# A nanobody against a plastocyanin/azurin family protein

The target is a copper-binding protein of the plastocyanin/azurin family from Hyphomicrobium, and the sequence shown may be just one domain of it. The binder is a 120-residue nanobody.

Target sequence: MPKIKLSVVLVGLLQFALTAPTSAGEIARVTINQLAFSPSDIEAKVGDTVEWINGDFIDHTATAKTGEWDVTIVAGHSAQLRLTRAGSFSYFCRVHPNMTGTINVVAN

Starting nanobody: QVQLQESGGGLVQAGGSLRLSCAASGRTSSITQYAWFRQTPGKEREFVAAIILSKGIALYADSVKGRLTISRGNAKNTVSLQMNVLKPDDTAVYYCAAQTKVDGIVERYWGQGTQVTVSS

The two are predicted to dock like this:
């Protein structure tokens, strides 16, 4: 029986109703420049947000290797992903598969 | 600060060739990549090609692949766009762009543009 789990790509529109009072979600920033994610490896907590800032002249993606998320980052713009599950997630750009990174998400 | 000046635009018949050049001045040692964009009246600026200096990689829009070539010029701090087998659809103002990275801060710079007109 398929269960539709809505959690992969949601912009956190309602931050007041979903957050624990003792832990504020943080923004971890990753710059895209010269076909590279910088930093390539980051550590974050469940509830944090990753923001990719695309400094290249072309669009990129941040695509989880195991399929959990696929974020398009338009050239000269940024895009965000709310981290909802603990784990180690390797990701890449679909256009440039050697352009890789890792997000290690720890539980609160 | 970086300044960019394009040259080499003009009128050419369909099937012809043209070579654009872009000369950079100012803080050129901070330049990490160059690009060419083009714009026709009433449309948004369109990506054509980019060169990533540290990786030596050239990237192209699908519409120009195999006909246009971005490369570093012979003169220091220049980039060229070799344009072959030109079509009327290639008619546009061509802009040179450069990106710098200094202390983690990325900035973009644009030239004034050079007109390319391809007659049928």
């Amino acid at each position: 029986m398929p269960k539709i789990k809505l959690s992969v790509v949601l912009v956190g529109l309602l931050q007041f109703a979903l957050t624990a009072p003792t832990s504020a979600g943080e923004i971890a920033r990753v710059t895209i420049n010269q076909l590279a994610f910088s930093p390539s490896d980051i550590e974050a907590k469940v509830g944090d947000t990753v923001e990719w800032i695309n400094g290249d002249f072309i669009d990129h993606t941040a695509t989880a290797k195991t399929g959990e998320w696929d974020v398009t980052i338009v050239a000269g713009h940024s895009a965000q992903l709310r981290l909802t599950r603990a784990g180690s997630f390797s990701y890449f750009c679909r256009v440039h598969p050697n352009m890789t990174g890792t997000i290690n998400v720890v539980a609160n | 600060q970086v300044q960019l000046q394009e040259s080499g635009g003009g009128l050419v018949q369909a099937g012809g060739s043209l070579r654009l050049s872009c000369a950079a001045s100012g803080r050129t040692s901070s330049i990490t990549q160059y690009a060419w964009f083009r714009q026709t009246p009433g449309k948004e600026r369109e990506f054509v090609a980019a060169i990533i200096l540290s990786k030596g990689i050239a990237l192209y829009a699908d519409s120009v692949k195999g006909r246009l070539t971005i490369s570093r010029g012979n003169a220091k701090n220049t980039v060229s766009l070799q344009m072959n087998v030109l079509k009327p659809d290639d008619t546009a103002v061509y802009y040179c762009a450069a990106q710098t990275k200094v202390d983690g801060i990325v900035e973009r710079y644009w030239g004034q543009g050079t007109q390319v007109t391809v007659s049928s």

The site centers on two stretches of the target, Asn33 to Leu35 and Gly55 to Ile58, which are mostly loop. At the start, the nanobody surrounds target Phe57 with residues from CDR1, CDR3 and its framework, while CDR2 lies against target Gln34 and Leu35. Numbering runs sequentially along each chain and follows no antibody scheme.

All structures and binding effects here are model predictions, so experiments could tell a different story. Each candidate is made from, and compared with, the best design so far, called the parent.

## CDR3 and CDR2 at the edges of the site

The first candidate carries V106F in CDR3, where the valine only grazes target Asn33 and Gly55. Predicted affinity increases, and this becomes the parent. Phe106 lies against target Thr31, Asn33, Ile53 and Gly55, although binder Ile57 slips off target Leu35. The ring probably covers a patch that valine is too short to reach.

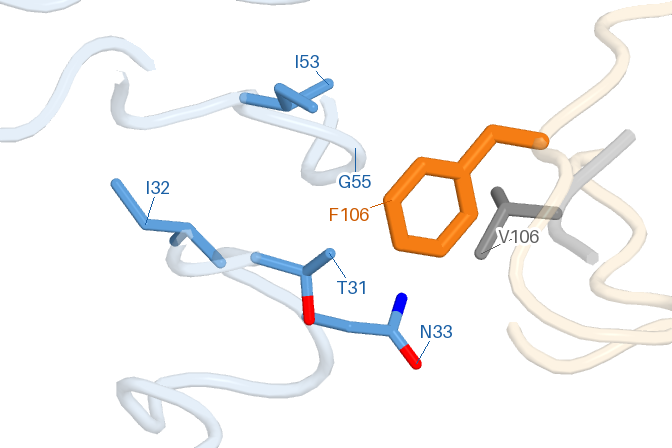
V106F beside target Thr31, Asn33, Ile53 and Gly55, with the old side chain gray, the new one orange and target residues blue. The close-ups each come from a single predicted structure, whose polar contacts are dashed; the discussion ignores those that don't recur across predictions.

Next comes L53I+K55L+A98V. Binder Leu53 brushes target Gln34, Lys55 rests on Gln34 and Leu35, and Ala98 hardly reaches Phe57. The calculation disfavors the combination, so the parent stays. Ile53 makes no lasting contact, Leu55 keeps only Leu35, and Val98 adds nothing, while Phe106 loses target Gly55. Thinner coverage of Gln34 may contribute, but the three effects cannot be separated here.

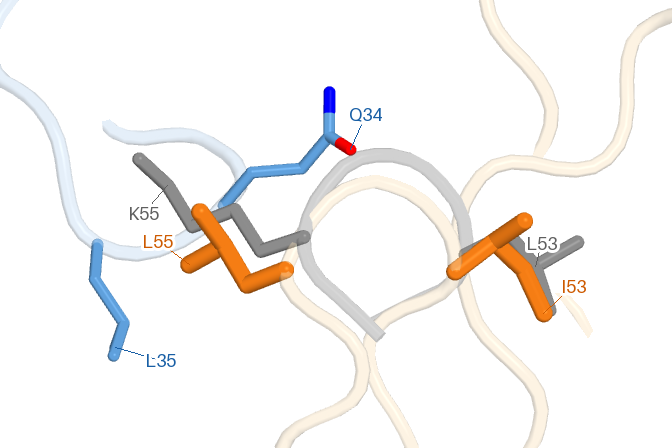
K55L and L53I with target Gln34 and Leu35.

V102E puts a charge on a CDR3 position that has no stable contact with the target. Predicted affinity is essentially unchanged, and the mutation is not kept. The glutamate also stays clear of the target, which probably explains the indifference.

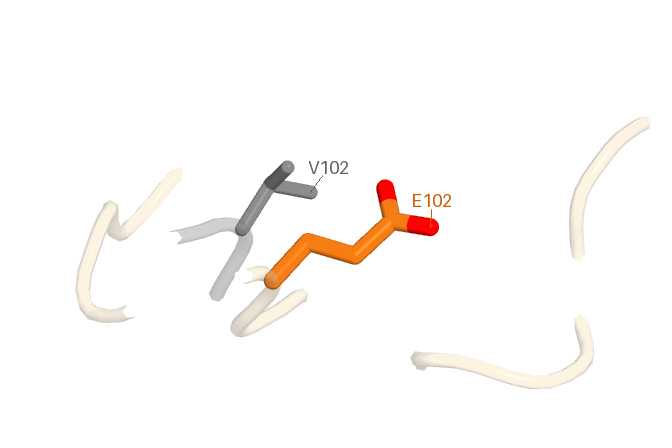
V102E, with no target residue near enough to be drawn.

## CDR1 opposite Asp56

Binder Gln33 hydrogen-bonds to target Asp56 and leans on Phe57. With Q33E, the modelled interface is about as good as before, and the parent is retained. Glu33 hydrogen-bonds to target Asn33 and the backbone of Gln34 and Phe57, and it packs against Asp56 and Phe57. Binder Thr32 gains a bond to Asn33 and Ile57 returns to Leu35, but Gln99 loses its bond to the Gly55 backbone. The gains plausibly offset that loss and the cost of placing a negative charge beside Asp56.

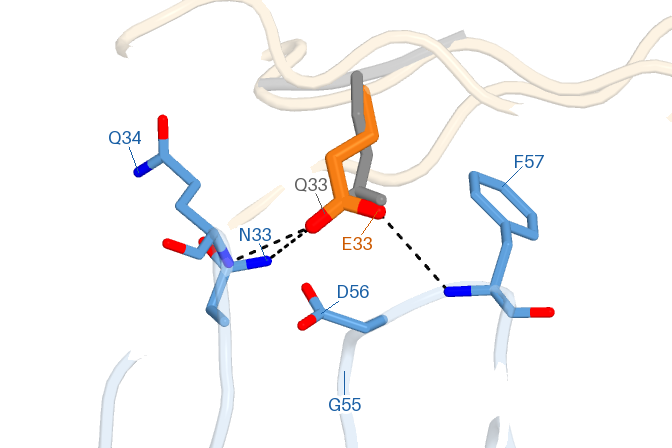
Q33E among target Asn33, Gln34, Asp56 and Phe57.

Q33D replaces the same glutamine, with its Asp56 bond and Phe57 contact, by a shorter acid. Predicted affinity decreases, and Gln33 stays. The aspartate still touches Phe57, and binder Ile57 again finds Leu35, but the charge sits near Asp56 without any of glutamate's hydrogen bonds. One methylene shorter, it seems to suffer the repulsion without reaching the compensating partners.

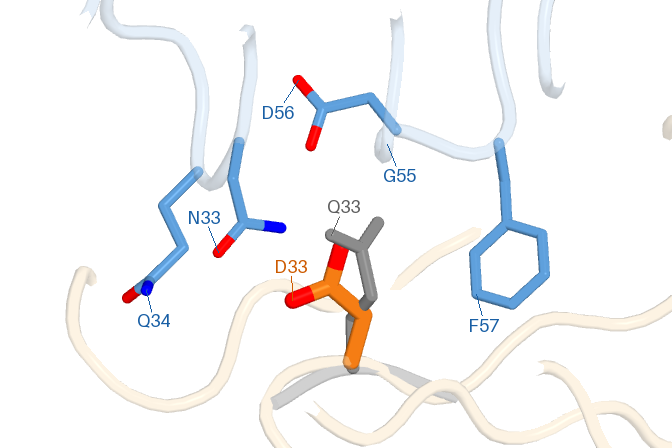
Q33D among target Asn33, Gln34, Asp56 and Phe57.

## CDR2 along Gln34 and Leu35

In L53H+S54T+A98W, the residues replaced are Leu53, marginally touching target Gln34; Ser54, bonded to Gln34 through both backbone and side chain; and Ala98, at the fringe of Phe57. The modelled interface deteriorates, and the set is dropped. Thr54 preserves the bonds and adds packing on Gln34, while His53 and Trp98 remain peripheral. Binder Gln33 gains a bond to the Phe57 backbone, and Gln99 stops packing on Gly55. The contacts give no clear cause, though a tryptophan may be hard to fit where an alanine sits.

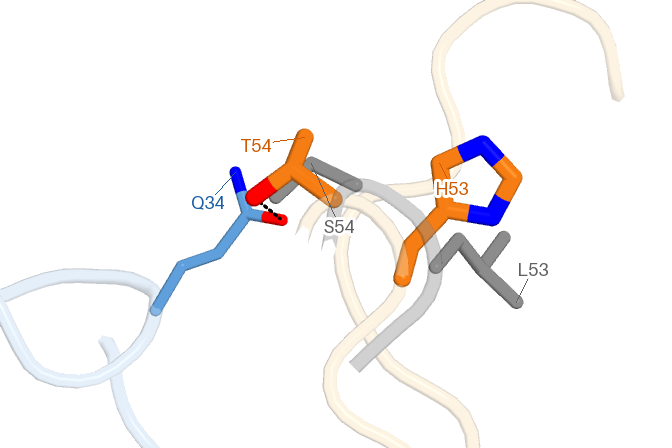
S54T and L53H next to target Gln34.

I52F enlarges a CDR2 residue that sits on target Gln34 and Leu35. This candidate is favored by the calculation and takes over as parent. Phe52 keeps those contacts and extends to Asp56 and Ile58, bridging the two target loops. Around it, binder Gln33 bonds to the Phe57 backbone, the Leu53 backbone bonds to Gln34, and Ile57 settles on Leu35. The ring likely fills the space between the loops and helps seat its neighbors.

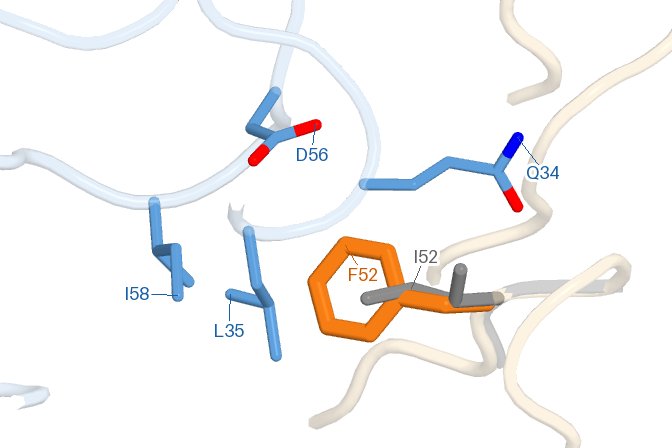
I52F with target Gln34, Leu35, Asp56 and Ile58.

F52R then exchanges that ring, which spans target Gln34, Leu35, Asp56 and Ile58, for a long cationic side chain. Predicted affinity decreases sharply, and Phe52 is retained. The model cannot place this nanobody on the target with confidence, so there are no new contacts to interpret. Although Asp56 is nearby, burying a charge against Leu35 and Ile58 is presumably too costly.

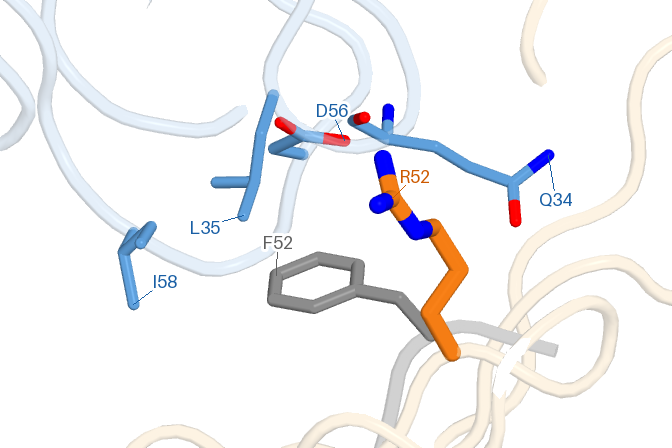
F52R overlaid on the parent's pose, with target Gln34, Leu35, Asp56 and Ile58.

G56N adds a side chain at a CDR2 glycine that makes no persistent target contact. The calculation is indifferent, and the parent stands. The asparagine finds no partner either, so this position appears to lie outside the working interface.

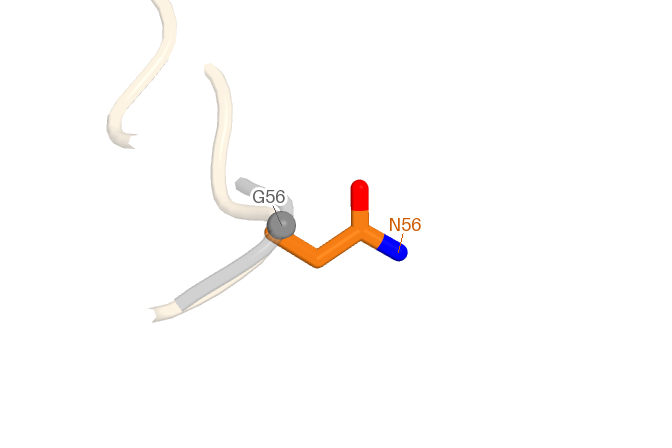
G56N, with no target residue close enough to appear.

## Around Gly55 and Phe57

Q33E+L59M+R108Y alters all three CDRs. In the parent, Gln33 packs on target Asp56 and Phe57, bonding to the former and to the latter's backbone. Leu59 touches target Leu35 and His96, while Arg108 bonds to the Asp56 backbone and lies on Phe57. The modelled interface improves, and all three mutations are carried forward.

Glu33 now bonds to target Asn33, Gln34 and the Phe57 backbone, still close to the charge of Asp56. Met59 trades Leu35 for Ile58 and keeps His96. Tyr108 packs on Gly55 and Phe57 and bonds to the Gly55 backbone. Binder Thr32 and Ser54 engage Gln34 more closely, while Gln99 gives up packing on Gly55. No single mutation can take the credit. Q33E alone was neutral in an earlier parent, but removing the positive Arg108 or adding Phe52 could change its effect.

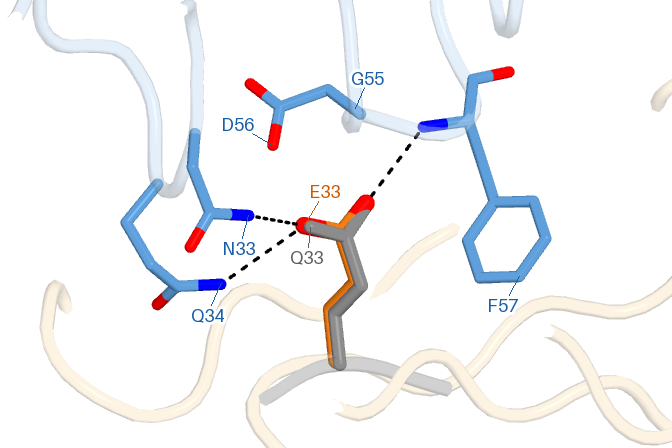
Q33E with target Asn33, Gln34, Gly55, Asp56 and Phe57.

F106Y adds a hydroxyl to the ring that, in this parent, covers target Thr31, Asn33 and Gly55. The calculation strongly disfavors it, and the phenylalanine stays. Yet Tyr106 keeps that packing, touches Ile53 and hydrogen-bonds to Thr31, so the contacts do not account for the drop. The hydroxyl may cost more to strip of water or accommodate than its bond repays.

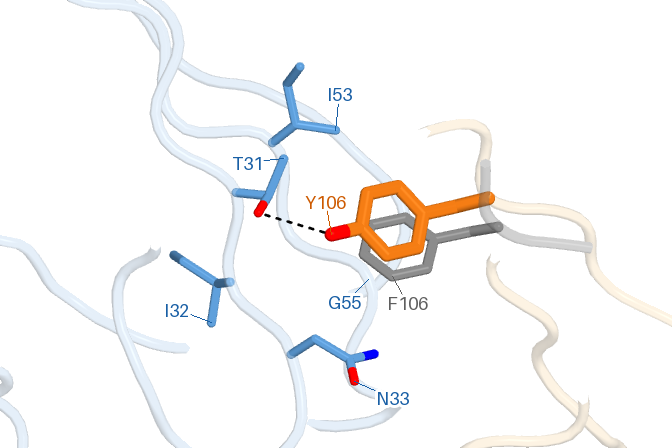
F106Y against target Thr31, Asn33, Ile53 and Gly55.

A98V now appears by itself, at the alanine that only skims target Phe57. Predicted affinity decreases, leaving the parent in place. Val98 is just as marginal, and binder Gln99 even gains a bond to target Asn33. Every candidate that enlarges position 98 has lost ground, which may reflect crowding within the nanobody at the base of CDR3, although only this one isolates the position.

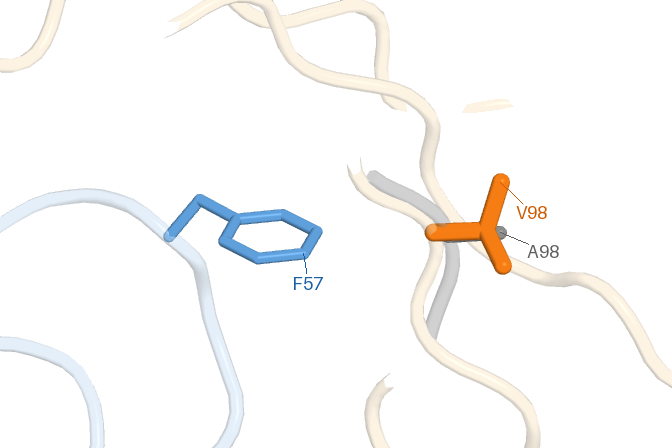
A98V near target Phe57.

K101F replaces a CDR3 lysine in glancing contact with target Thr31 and Asn33. Here predicted affinity increases, giving a new parent. Phe101 itself only brushes Asn33, while binder Gln99 gains a hydrogen bond to that residue. The same bond appears with A98V, so it is not a sufficient explanation. An indirect effect on loop shape, or the removal of a charge, is possible.

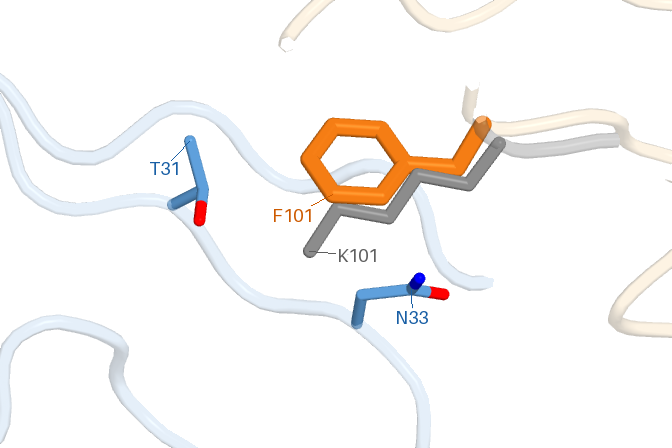
K101F near target Thr31 and Asn33.

## The contacts on either side of Phe57

The candidate Y34L+F52L+L53E changes binder Tyr34, which scarcely meets target Phe57; Phe52, which bridges the two loops; and Leu53, whose backbone bonds to Gln34. The modelled interface deteriorates severely, and none of the mutations is kept. Leu34 stays peripheral, Leu52 no longer reaches Asp56 or Ile58, and Glu53 loses the backbone bond. Binder Thr32, Glu33 and Ser54 also lose interactions with Gln34, although Glu33 picks up its backbone and Met59 gains Leu35. Leu52 makes the same contacts as the original isoleucine, so the lost bridge is a likely contributor, but the other mutations may share the blame.

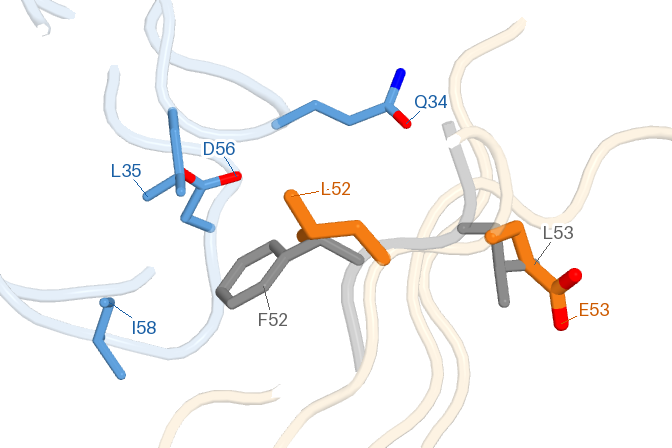
F52L and L53E with target Gln34, Leu35, Asp56 and Ile58.

F106M substitutes a flexible hydrophobic chain for the ring now resting on target Thr31, Asn33, Ile53 and Gly55. Predicted affinity decreases steeply, so Phe106 remains. Methionine holds on to Thr31 and Gly55 but misses Asn33 and Ile53. Taken with valine and tyrosine, this suggests that the patch suits a broad, flat side chain with no polar tip.

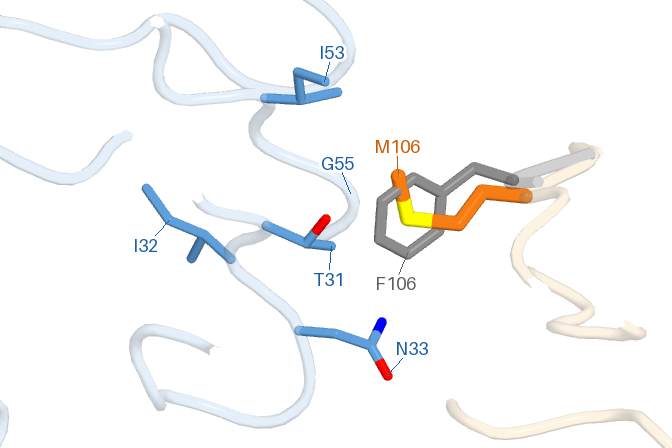
F106M against target Thr31, Asn33, Ile53 and Gly55.

Y108M removes the tyrosine that packs on target Gly55 and Phe57 and bonds to the Gly55 backbone. It is disfavored by the calculation and is not adopted. Met108 keeps Phe57 and reaches Gly76 but loses hold of Gly55. Binder Gln99 packs on Gly55 instead and gives up its bond to Asn33, which Thr32 now engages. Tyrosine's advantage probably comes from combining a ring with a hydroxyl that can bond to exposed backbone.

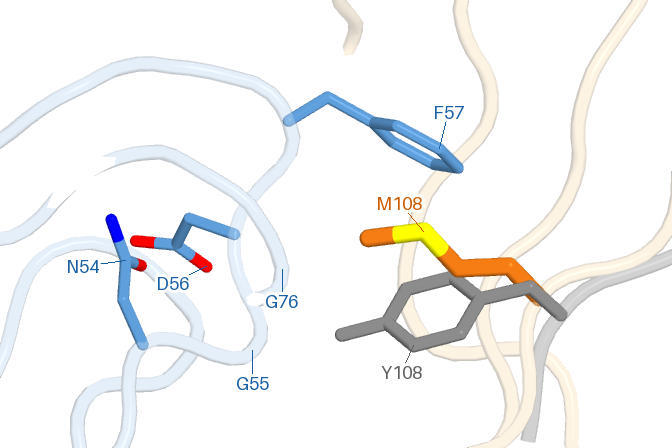
Y108M with target Gly55, Asp56, Phe57 and Gly76.

## The interface as a whole

The best design is the parent established by K101F, carrying Q33E+I52F+L59M+K101F+V106F+R108Y. Its predicted affinity is far higher than that of the starting nanobody, and its interface is modelled with confidence.

Final nanobody: QVQLQESGGGLVQAGGSLRLSCAASGRTSSITEYAWFRQTPGKEREFVAAIFLSKGIAMYADSVKGRLTISRGNAKNTVSLQMNVLKPDDTAVYYCAAQTFVDGIFEYYWGQGTQVTVSS

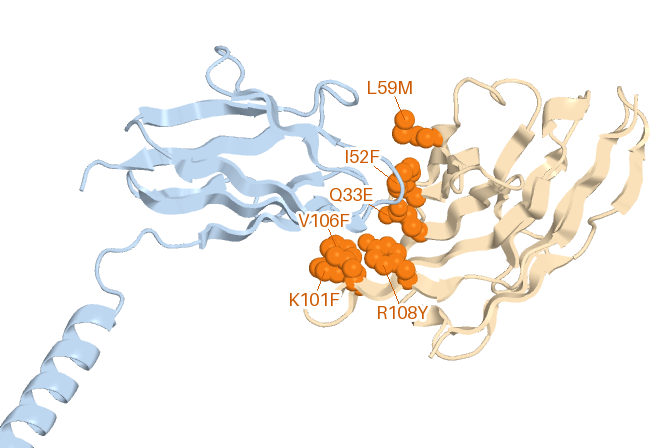
The final complex, with the target pale blue, the binder pale orange and the side chains that differ from the start as orange spheres.

The predictions favor a binder that encloses target Phe57 and sets aromatic rings on the surfaces to either side. Binder Ala35, Phe37, Phe47 and Ala97 provide nonpolar walls for Phe57, and Gln99 adds packing and bonds to target Asn33 and Gly55, though none of these positions is varied here. Phenylalanine is preferred at 52, bridging target Gln34 and Leu35 to Asp56 and Ile58, and at 106, covering Thr31, Asn33, Ile53 and Gly55. Tyrosine does better than methionine at 108, and phenylalanine better than lysine at 101, the latter for unclear reasons.

Target Gln34 is held by hydrogen bonds from binder positions 32, 33, 53 and 54, with Ile57 and Met59 covering the nonpolar rim nearby. Position 33 accepts glutamine or glutamate, both long enough to reach polar partners, while the mutations tried at 56 and 102 make little difference. The calculations argue against aspartate at 33, arginine at 52, extra bulk at 98, and tyrosine or methionine at 106.